# A nanobody against a bacterial DUF1573 protein

A tyrosine sits on a strand of our target, a bacterial DUF1573 domain-containing protein, offering a broad ring to lean against and a hydroxyl for hydrogen bonds. Nearby lie small polar side chains and a stretch containing two cysteines.

Target: MKKILAITALSLIFLGLECKPPDEGNFSVVPVGDTVYTVDSIGMSHNFEFTLKNNTAADLPLIVDCPTSMQTLPEGWYISYCDTLNCYPLPCSTMVLKASDSILGSHLTVGTMTAGTEGKIVLTVASGEEVDSQAFILKIAE

Starting nanobody: QVQLQESGGGLVQAGGSLRLSCAASGNTLRFSVMGWYRQAPGKEREFVAAILWDGKTYYADSVKGRFTISRDNAKNTVYLQMNSLKPEDTAVYYCASISFNYWGQGTQVTVSS

In silico complex, binder last:
Amino acid sequence: MKKILAITALSLIFLGLECKPPDEGNFSVVPVGDTVYTVDSIGMSHNFEFTLKNNTAADLPLIVDCPTSMQTLPEGWYISYCDTLNCYPLPCSTMVLKASDSILGSHLTVGTMTAGTEGKIVLTVASGEEVDSQAFILKIAE
Amino acid sequence: QVQLQESGGGLVQAGGSLRLSCAASGNTLRFSVMGWYRQAPGKEREFVAAILWDGKTYYADSVKGRFTISRDNAKNTVYLQMNSLKPEDTAVYYCASISFNYWGQGTQVTVSS
Repeated sequence: MKKILAITALSLIFLGLECKPPDEGNFSVVPVGDTVYTVDSIGMSHNFEFTLKNNTAADLPLIVDCPTSMQTLPEGWYISYCDTLNCYPLPCSTMVLKASDSILGSHLTVGTMTAGTEGKIVLTVASGEEVDSQAFILKIAE
Repeated sequence: QVQLQESGGGLVQAGGSLRLSCAASGNTLRFSVMGWYRQAPGKEREFVAAILWDGKTYYADSVKGRFTISRDNAKNTVYLQMNSLKPEDTAVYYCASISFNYWGQGTQVTVSS
């Protein structure tokens, strides 16, 4: 409903002003699957998958980061940023999101090394002055 | 596309040492988190150690001070130095690329009392 009606932000049919317009910005960080996950024990890790989508007809240089100021991880937990073939340092400033395309299979690996009940990570993606973000939460059972 | 092959396992007396190696082939694992896990008979696989691309290391409490993980990125190889071995360390040891969830075939370590 909402996405077709976002296209139908056609001025001629604002029936009830569709839902709040989605933030279509120049690009989107779209989580794939869970954004909150619980592992069974210390030492287990989880991959939070996401898609980077270019909503424009121009190539977009990206900066991908998980700023330490925005995360609350227990001591000894770690984050790794990868696509299907490679891992990258954070921040990563070498990524280019091709015009009207998507990068599939991106993920954050979050590892639980020390005792803790949960950790929160915020993925940020920037292009120019535009920023999009996605929070992920990893918990340890019990 | 990535293949991980462990070596260096064997039989050792309690108090002894072993050094495990994990050779990776295929894609480069640059910046990948690499680790060691182990599985004793009848138990679930458990975490042993991990090493990040910048050399930062993490250990299970049961092995801290006795085991050392290291990596040689030029050789695409990860090592586990195991000192002061105990019978409880007896297990199949698996090398893993944690970032990509790739696993080796395992190498047996047996510690006799």

Numbering is sequential along each chain, with no antibody scheme. All structures and binding effects here are computed, not measured, and may be mistaken.

That tyrosine is Tyr78, and the nanobody meets it with Val33 from its CDR1 loop and Leu52 and Tyr58 from CDR2. In CDR3, Ser99 hydrogen-bonds to the target's Ser80, His107 and Thr109, while Phe100 lies along the Cys82 to Cys87 stretch. Each mutant is built on, and compared with, the best design so far, called the parent.

## Around the target's Tyr78 and Cys87

We begin with serine 32 to threonine, valine 33 to phenylalanine and tyrosine 58 to serine. Predicted binding is weaker. Thr32 sits closer against the target's Cys87, and Phe33 reaches beyond Tyr78 to Ile79 and Ser80. But the short Ser58 keeps only Met113, giving up Gly76 and Tyr78, so losing the ring may outweigh the new contacts.

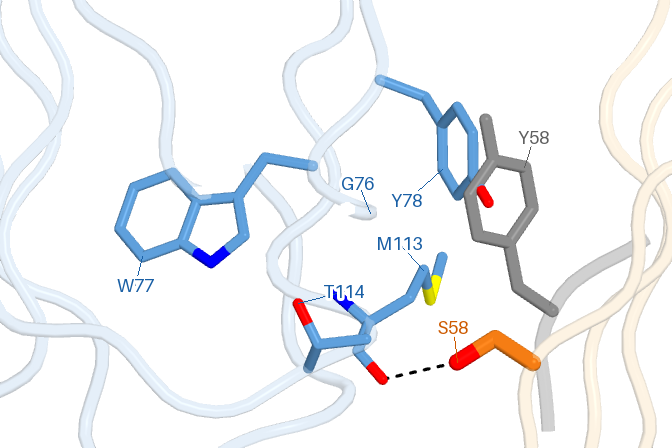
Tyrosine 58 to serine near Gly76, Tyr78 and Met113, with the old side chain gray, the new one orange and target residues blue. Each close-up shows one of several predicted models, with close polar atoms joined by dashes; the description keeps to bonds found in a majority of the models.

Changing phenylalanine 31 to threonine, tyrosine 58 to lysine and phenylalanine 100 to valine brings a large predicted loss. The mutant cannot be placed reliably on the target. Three aromatic rings go at once, including Phe31, which covered the target's Cys87, Tyr88 and Pro89, and their separate costs are unknown.

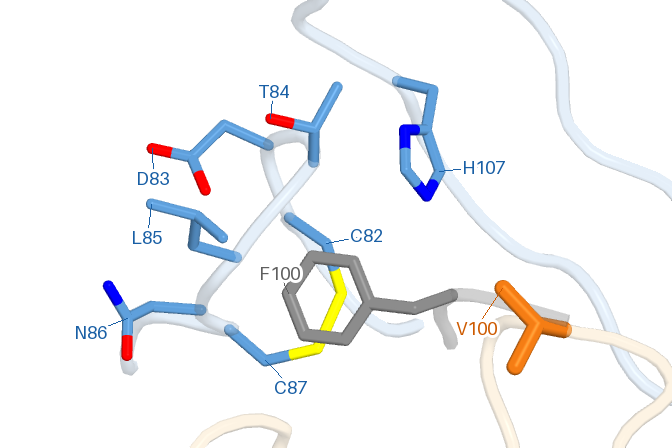
Phenylalanine 100 to valine beside the target's Cys82 to Cys87 stretch and His107.

With tryptophan 53 to glutamate and isoleucine 98 to serine, predicted affinity is about the same. Trp53 had no lasting contact to lose, and Glu53 only brushes the target's Ile79 and Tyr88. Ser98 swaps isoleucine's glancing contacts for a hydrogen bond to Tyr78, so a polar group seems acceptable there. The parent stays.

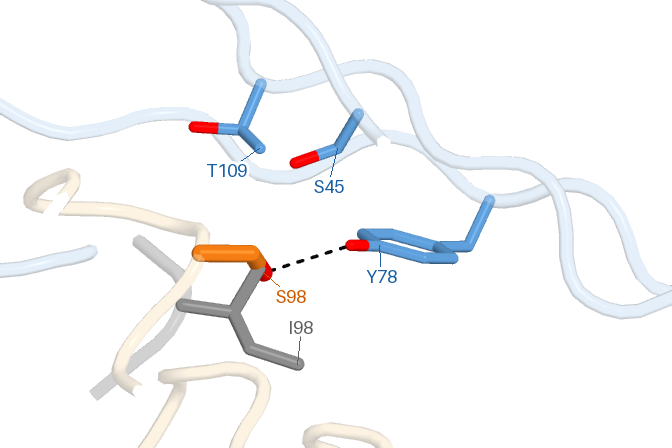
Isoleucine 98 to serine among the target's Ser45, Tyr78 and Thr109.

Serine 32 to leucine, valine 33 to leucine and tyrosine 58 to aspartate make predicted binding much weaker. No trustworthy complex emerges. The leucines may crowd the approach to the target's Cys87 and Tyr78, while aspartate puts a charge where a ring met largely nonpolar surface.

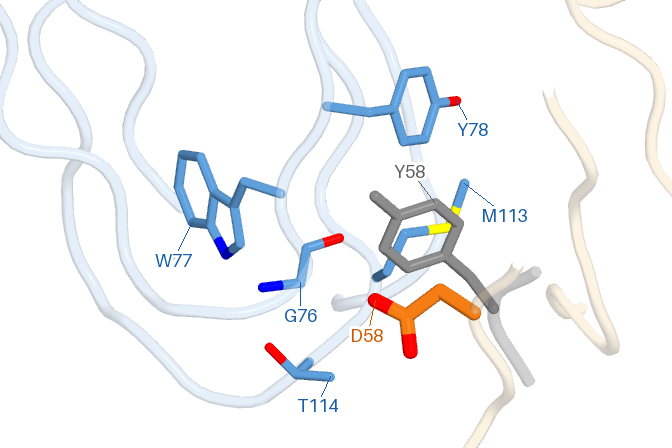
Tyrosine 58 to aspartate near the target's Gly76, Tyr78 and Met113.

Predicted affinity falls with phenylalanine 31 to methionine and leucine 52 to phenylalanine. Met31 still meets the target's Cys87, Tyr88 and Pro89, and Phe52 still meets Tyr78. The nanobody's framework Tyr37 loses touch with the target's Met44, but otherwise the contacts offer little explanation.

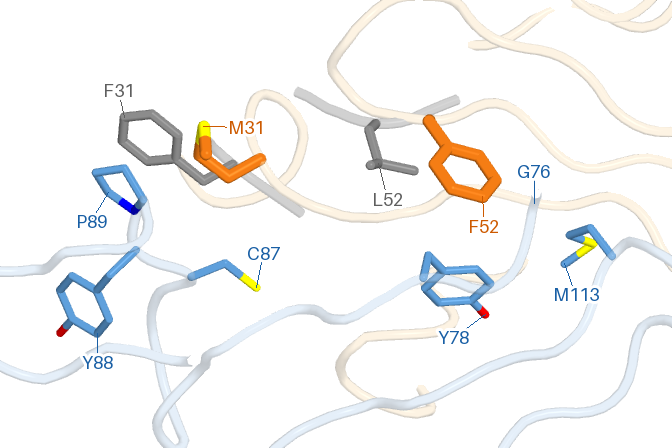
Phenylalanine 31 to methionine and leucine 52 to phenylalanine, with the target's Tyr78, Cys87, Tyr88 and Pro89.

## CDR3 and its neighbours

Combine arginine 30 to valine, phenylalanine 31 to methionine and phenylalanine 100 to valine, and predicted affinity is far lower. The binding position becomes uncertain. Arg30 only grazed the target's Cys87, and Met31 appeared in a milder loss, so suspicion falls on Val100, probably too short to span Cys82 to Cys87 and His107.

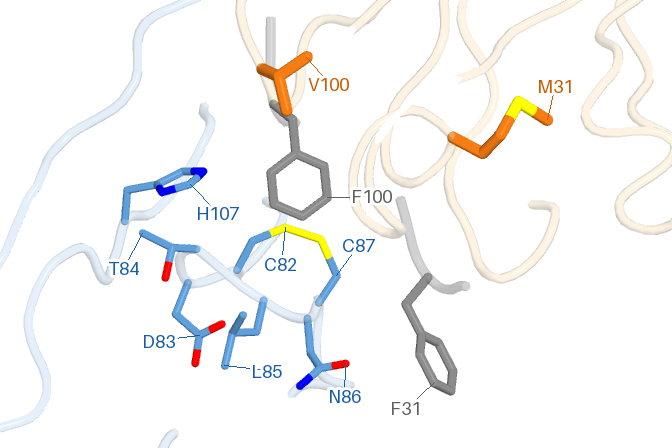
Phenylalanine 100 to valine and phenylalanine 31 to methionine, with the target's Cys82 to Cys87 stretch and His107.

Leucine 52 to tyrosine with serine 99 to histidine gives a large predicted loss. The model finds no convincing arrangement. Both side chains grow: one against the target's Tyr78, the other where serine's hydroxyl bonded to Ser80 and its backbone to His107 and Thr109. A ring may not fit among such close partners.

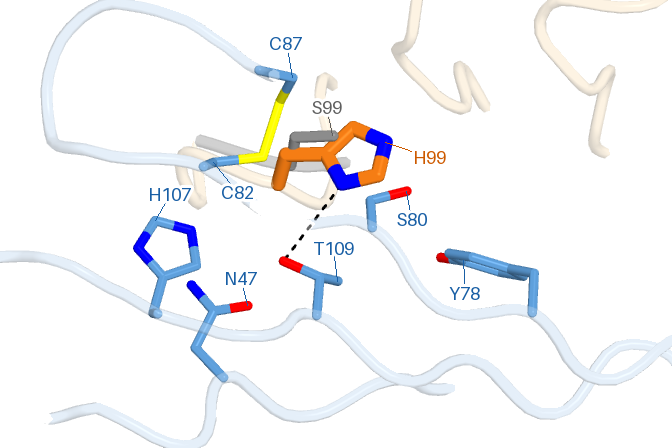
Serine 99 to histidine among the target's Ser80, His107 and Thr109.

For arginine 30 to glycine and serine 99 to leucine, predicted binding is much weaker. Again the docking is unreliable. Leucine adds bulk and has no hydroxyl for the target's Ser80, though glycine could also contribute by loosening CDR1.

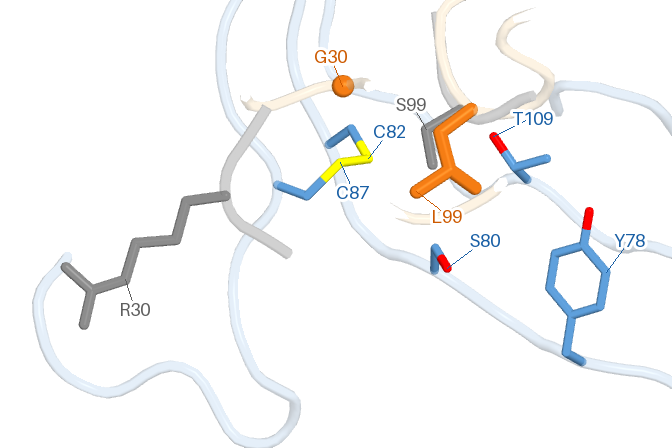
Serine 99 to leucine and arginine 30 to glycine, with the target's Ser80, Cys87 and Thr109.

## Positions 33 and 98, beside the central strand

Serine 32 to asparagine and valine 33 to proline make predicted binding stronger. Asn32 settles against the target's Cys87, and Pro33 contacts Ser80 and Cys87 where valine met Tyr78. The nanobody's Asn27 gains a hydrogen bond to the target's Leu85 backbone, and Ser99 gains one to Thr109. Compact, rigid proline may hold CDR1 in a useful shape, though the pair shares the credit. This mutant becomes the parent.

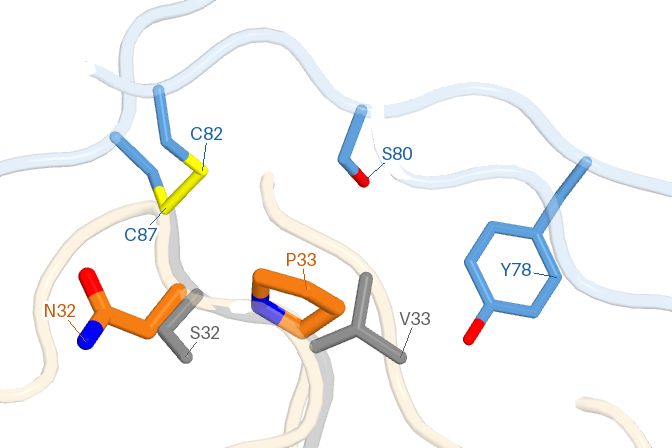
Valine 33 to proline and serine 32 to asparagine near the target's Tyr78, Ser80 and Cys87.

With arginine 30 to tyrosine, isoleucine 98 to glutamine and tyrosine 102 to glycine, predicted affinity rises. Gln98 hydrogen-bonds to the target's Tyr78, which isoleucine only skimmed. It is the likeliest contributor, since position 30 still just grazes Cys87 and position 102 has no regular partner. CDR1 also adjusts: Pro33 moves from Cys87 to Tyr78, Phe31's backbone bonds to Ser80, and Asn27 loses its bond. All three mutations carry forward.

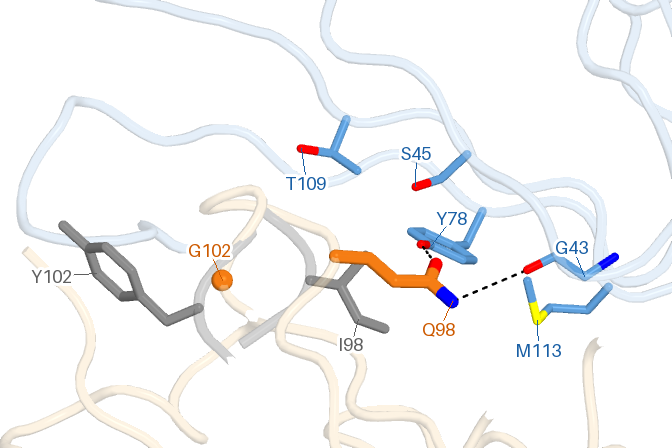
Isoleucine 98 to glutamine and tyrosine 102 to glycine, with the target's Ser45, Tyr78 and Thr109.

Predicted affinity falls steeply after proline 33 to tryptophan and glutamine 98 to threonine. The complex can no longer be modelled with confidence. Both old residues touched the target's Tyr78, and tryptophan may be too big for proline's place, as every enlargement at position 33 has accompanied a predicted loss.

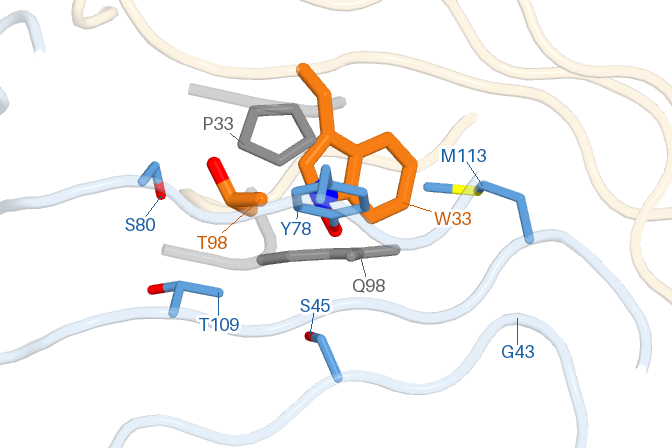
Glutamine 98 to threonine and proline 33 to tryptophan around the target's Tyr78, Ser80 and Thr109.

Phenylalanine 31 to tryptophan, glutamine 98 to lysine and asparagine 101 to serine leave predicted affinity far lower. The contacts hardly account for it. Trp31 keeps the target's Cys87, Tyr88 and Pro89, though its backbone bond to Ser80 goes, and Ser101 loses only a faint touch on Asn47. Lys98 bonds to both Tyr78 and the Gly43 backbone, but partly burying its charge could cost more than those bonds repay.

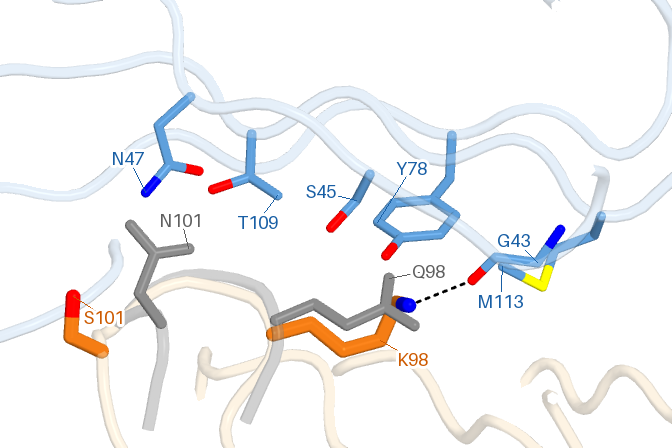
Glutamine 98 to lysine and asparagine 101 to serine near the target's Gly43, Asn47 and Tyr78.

## Where CDR2 and CDR3 meet the target

A large predicted loss follows asparagine 27 to threonine, tryptophan 53 to tyrosine and serine 99 to arginine. No dependable binding mode is found. In this parent, Trp53 rests against the target's Tyr78 and Ser80, and Ser99 bonds to Asn47, Ser80, His107 and Thr109. Long, charged arginine seems the poorest match for the space it inherits.

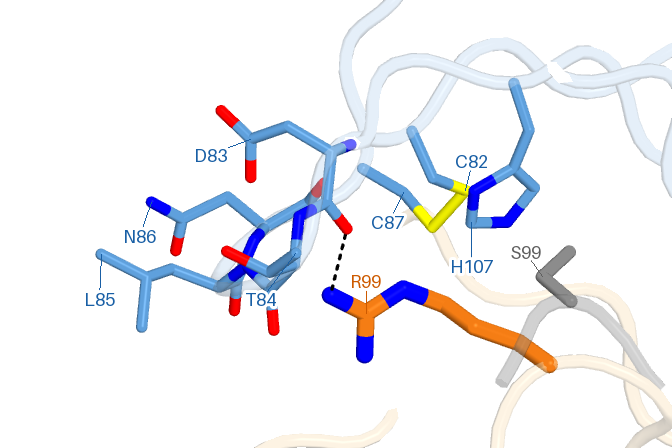
Serine 99 to arginine, with the target's Cys82, Cys87 and His107.

Tyrosine 58 to phenylalanine and glutamine 98 to leucine each remove a polar group, and predicted binding is weaker. Phe58 keeps the target's Gly76 and Met113 but loses Thr114. Leu98 touches Tyr78 without hydrogen-bonding to it, and Trp53 slips off Tyr78 and Ser80. Phe100 picks up Cys82 and His107, apparently too little to compensate.

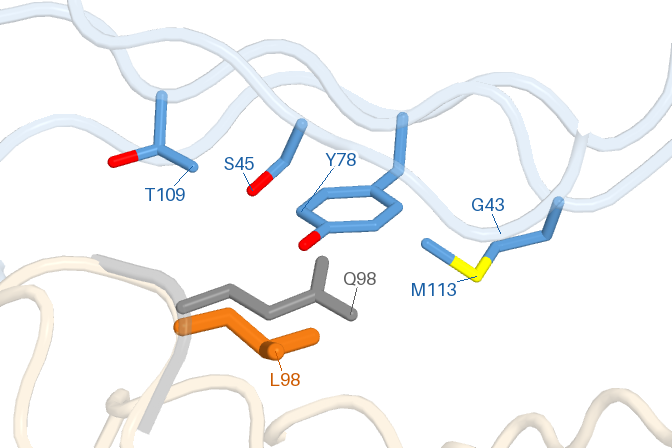
Glutamine 98 to leucine among the target's Ser45, Tyr78 and Thr109.

When alanine 50 to leucine joins leucine 52 to proline and phenylalanine 100 to threonine, predicted affinity drops sharply. Leu50 makes fuller contact with the target's Tyr78 and Met113, and Pro52 stays against Tyr78. Thr100, however, only brushes Thr84, where phenylalanine covered Thr84 through Cys87. As with valine, a small side chain probably leaves too much of that stretch bare.

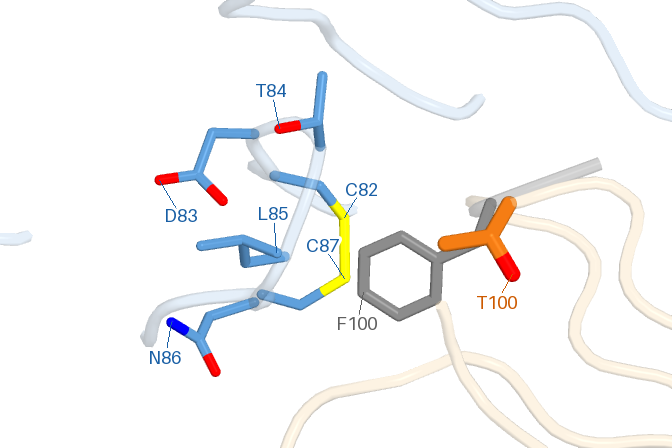
Phenylalanine 100 to threonine along the target's Cys82 to Cys87 stretch.

Tyrosine 30 to arginine, a reversion, and leucine 52 to isoleucine yield a predicted gain. Their own contacts do not explain it: position 30 still grazes the target's Cys87, and position 52 still meets Tyr78. Around them, Trp53 trades Tyr78 for a hydrogen bond to the Ile79 backbone, Pro33 reaches Thr109, and Asn27 regains Leu85, while Phe31's bond to Ser80 goes. Isoleucine's branching may subtly reposition CDR2. Both mutations enter the parent.

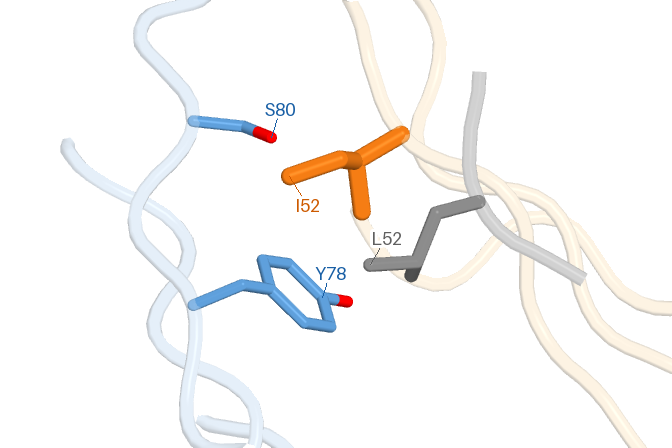
Leucine 52 to isoleucine beside the target's Tyr78 and Ser80.

With tryptophan 53 to isoleucine and serine 99 to threonine, predicted binding is much weaker. Ile53 reaches only the target's Tyr88, giving up the Ile79 bond and contacts with Ser80, Pro89 and Leu90. Thr99 keeps serine's hydrogen bonds, but its extra methyl meets Cys87 while neighbouring Phe100 loses Asn86 and Cys87. Both lost coverage and crowding are plausible causes.

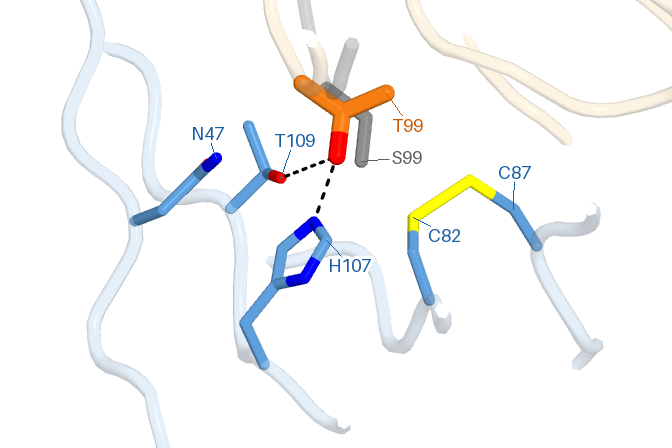
Serine 99 to threonine among the target's Asn47, Cys82, Cys87, His107 and Thr109.

Asparagine 32 to aspartate with tryptophan 53 to tyrosine produces a large predicted loss. Asp32 still touches the target's Cys87, but brings a charge to an uncharged partner. Tyr53 keeps only Pro89 and loses the Ile79 bond. Tryptophan seemed dispensable when it had no regular contact, but in this parent its larger ring and NH donor may matter.

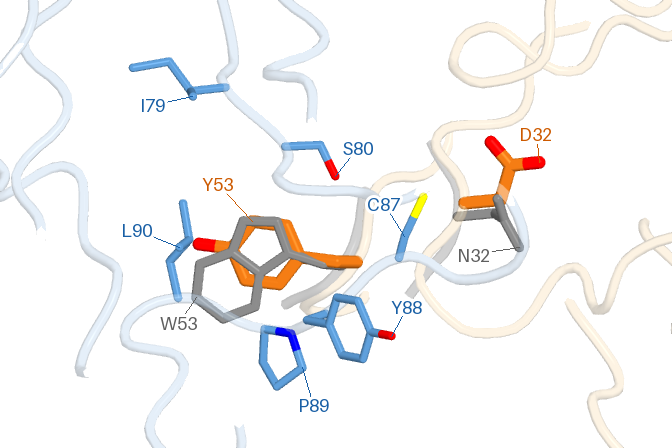
Tryptophan 53 to tyrosine and asparagine 32 to aspartate, with the target's Ile79, Ser80, Cys87 and Pro89.

## What this target wants

The best design overall carries Asn32, Pro33, Ile52, Gln98 and Gly102. Its predicted binding is much stronger than the starting nanobody's, and its interface is modelled with confidence.

Final nanobody: QVQLQESGGGLVQAGGSLRLSCAASGNTLRFNPMGWYRQAPGKEREFVAAIIWDGKTYYADSVKGRFTISRDNAKNTVYLQMNSLKPEDTAVYYCASQSFNGWGQGTQVTVSS

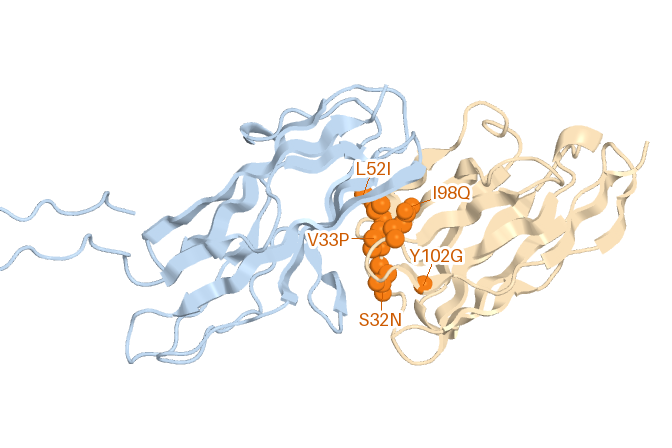
The final complex, with the target pale blue, the nanobody pale orange and side chains that differ from the start as orange spheres.

Because the mutations came in groups, each preference is an inference. The predictions favor surrounding the target's Tyr78 with compact Pro33, branched Ile52 and aromatic Tyr58, which also covers Gly76 and Met113. The framework's Tyr37 and Phe47 meet the target's Gly43. Neutral, polar glutamine is favored at position 98, although its bond to Tyr78 is not among the final model's main contacts.

Along the target's Thr84 to Leu90 stretch, the predictions favor rings: Phe100 over Thr84, Asn86 and Cys87, Phe31 over Cys87 to Pro89, and Trp53 over Pro89 and Leu90 with a bond to the Ile79 backbone. Uncharged Asn32 suits Cys87, and position 99 appears to need serine, small enough to hydrogen-bond with Asn47, His107 and Thr109.

The predictions disfavor extra bulk at 33 or 99, rings at 52, small replacements for the rings at 31, 58 and 100 or for an engaged Trp53, and charges at 32, 58, 98 or 99.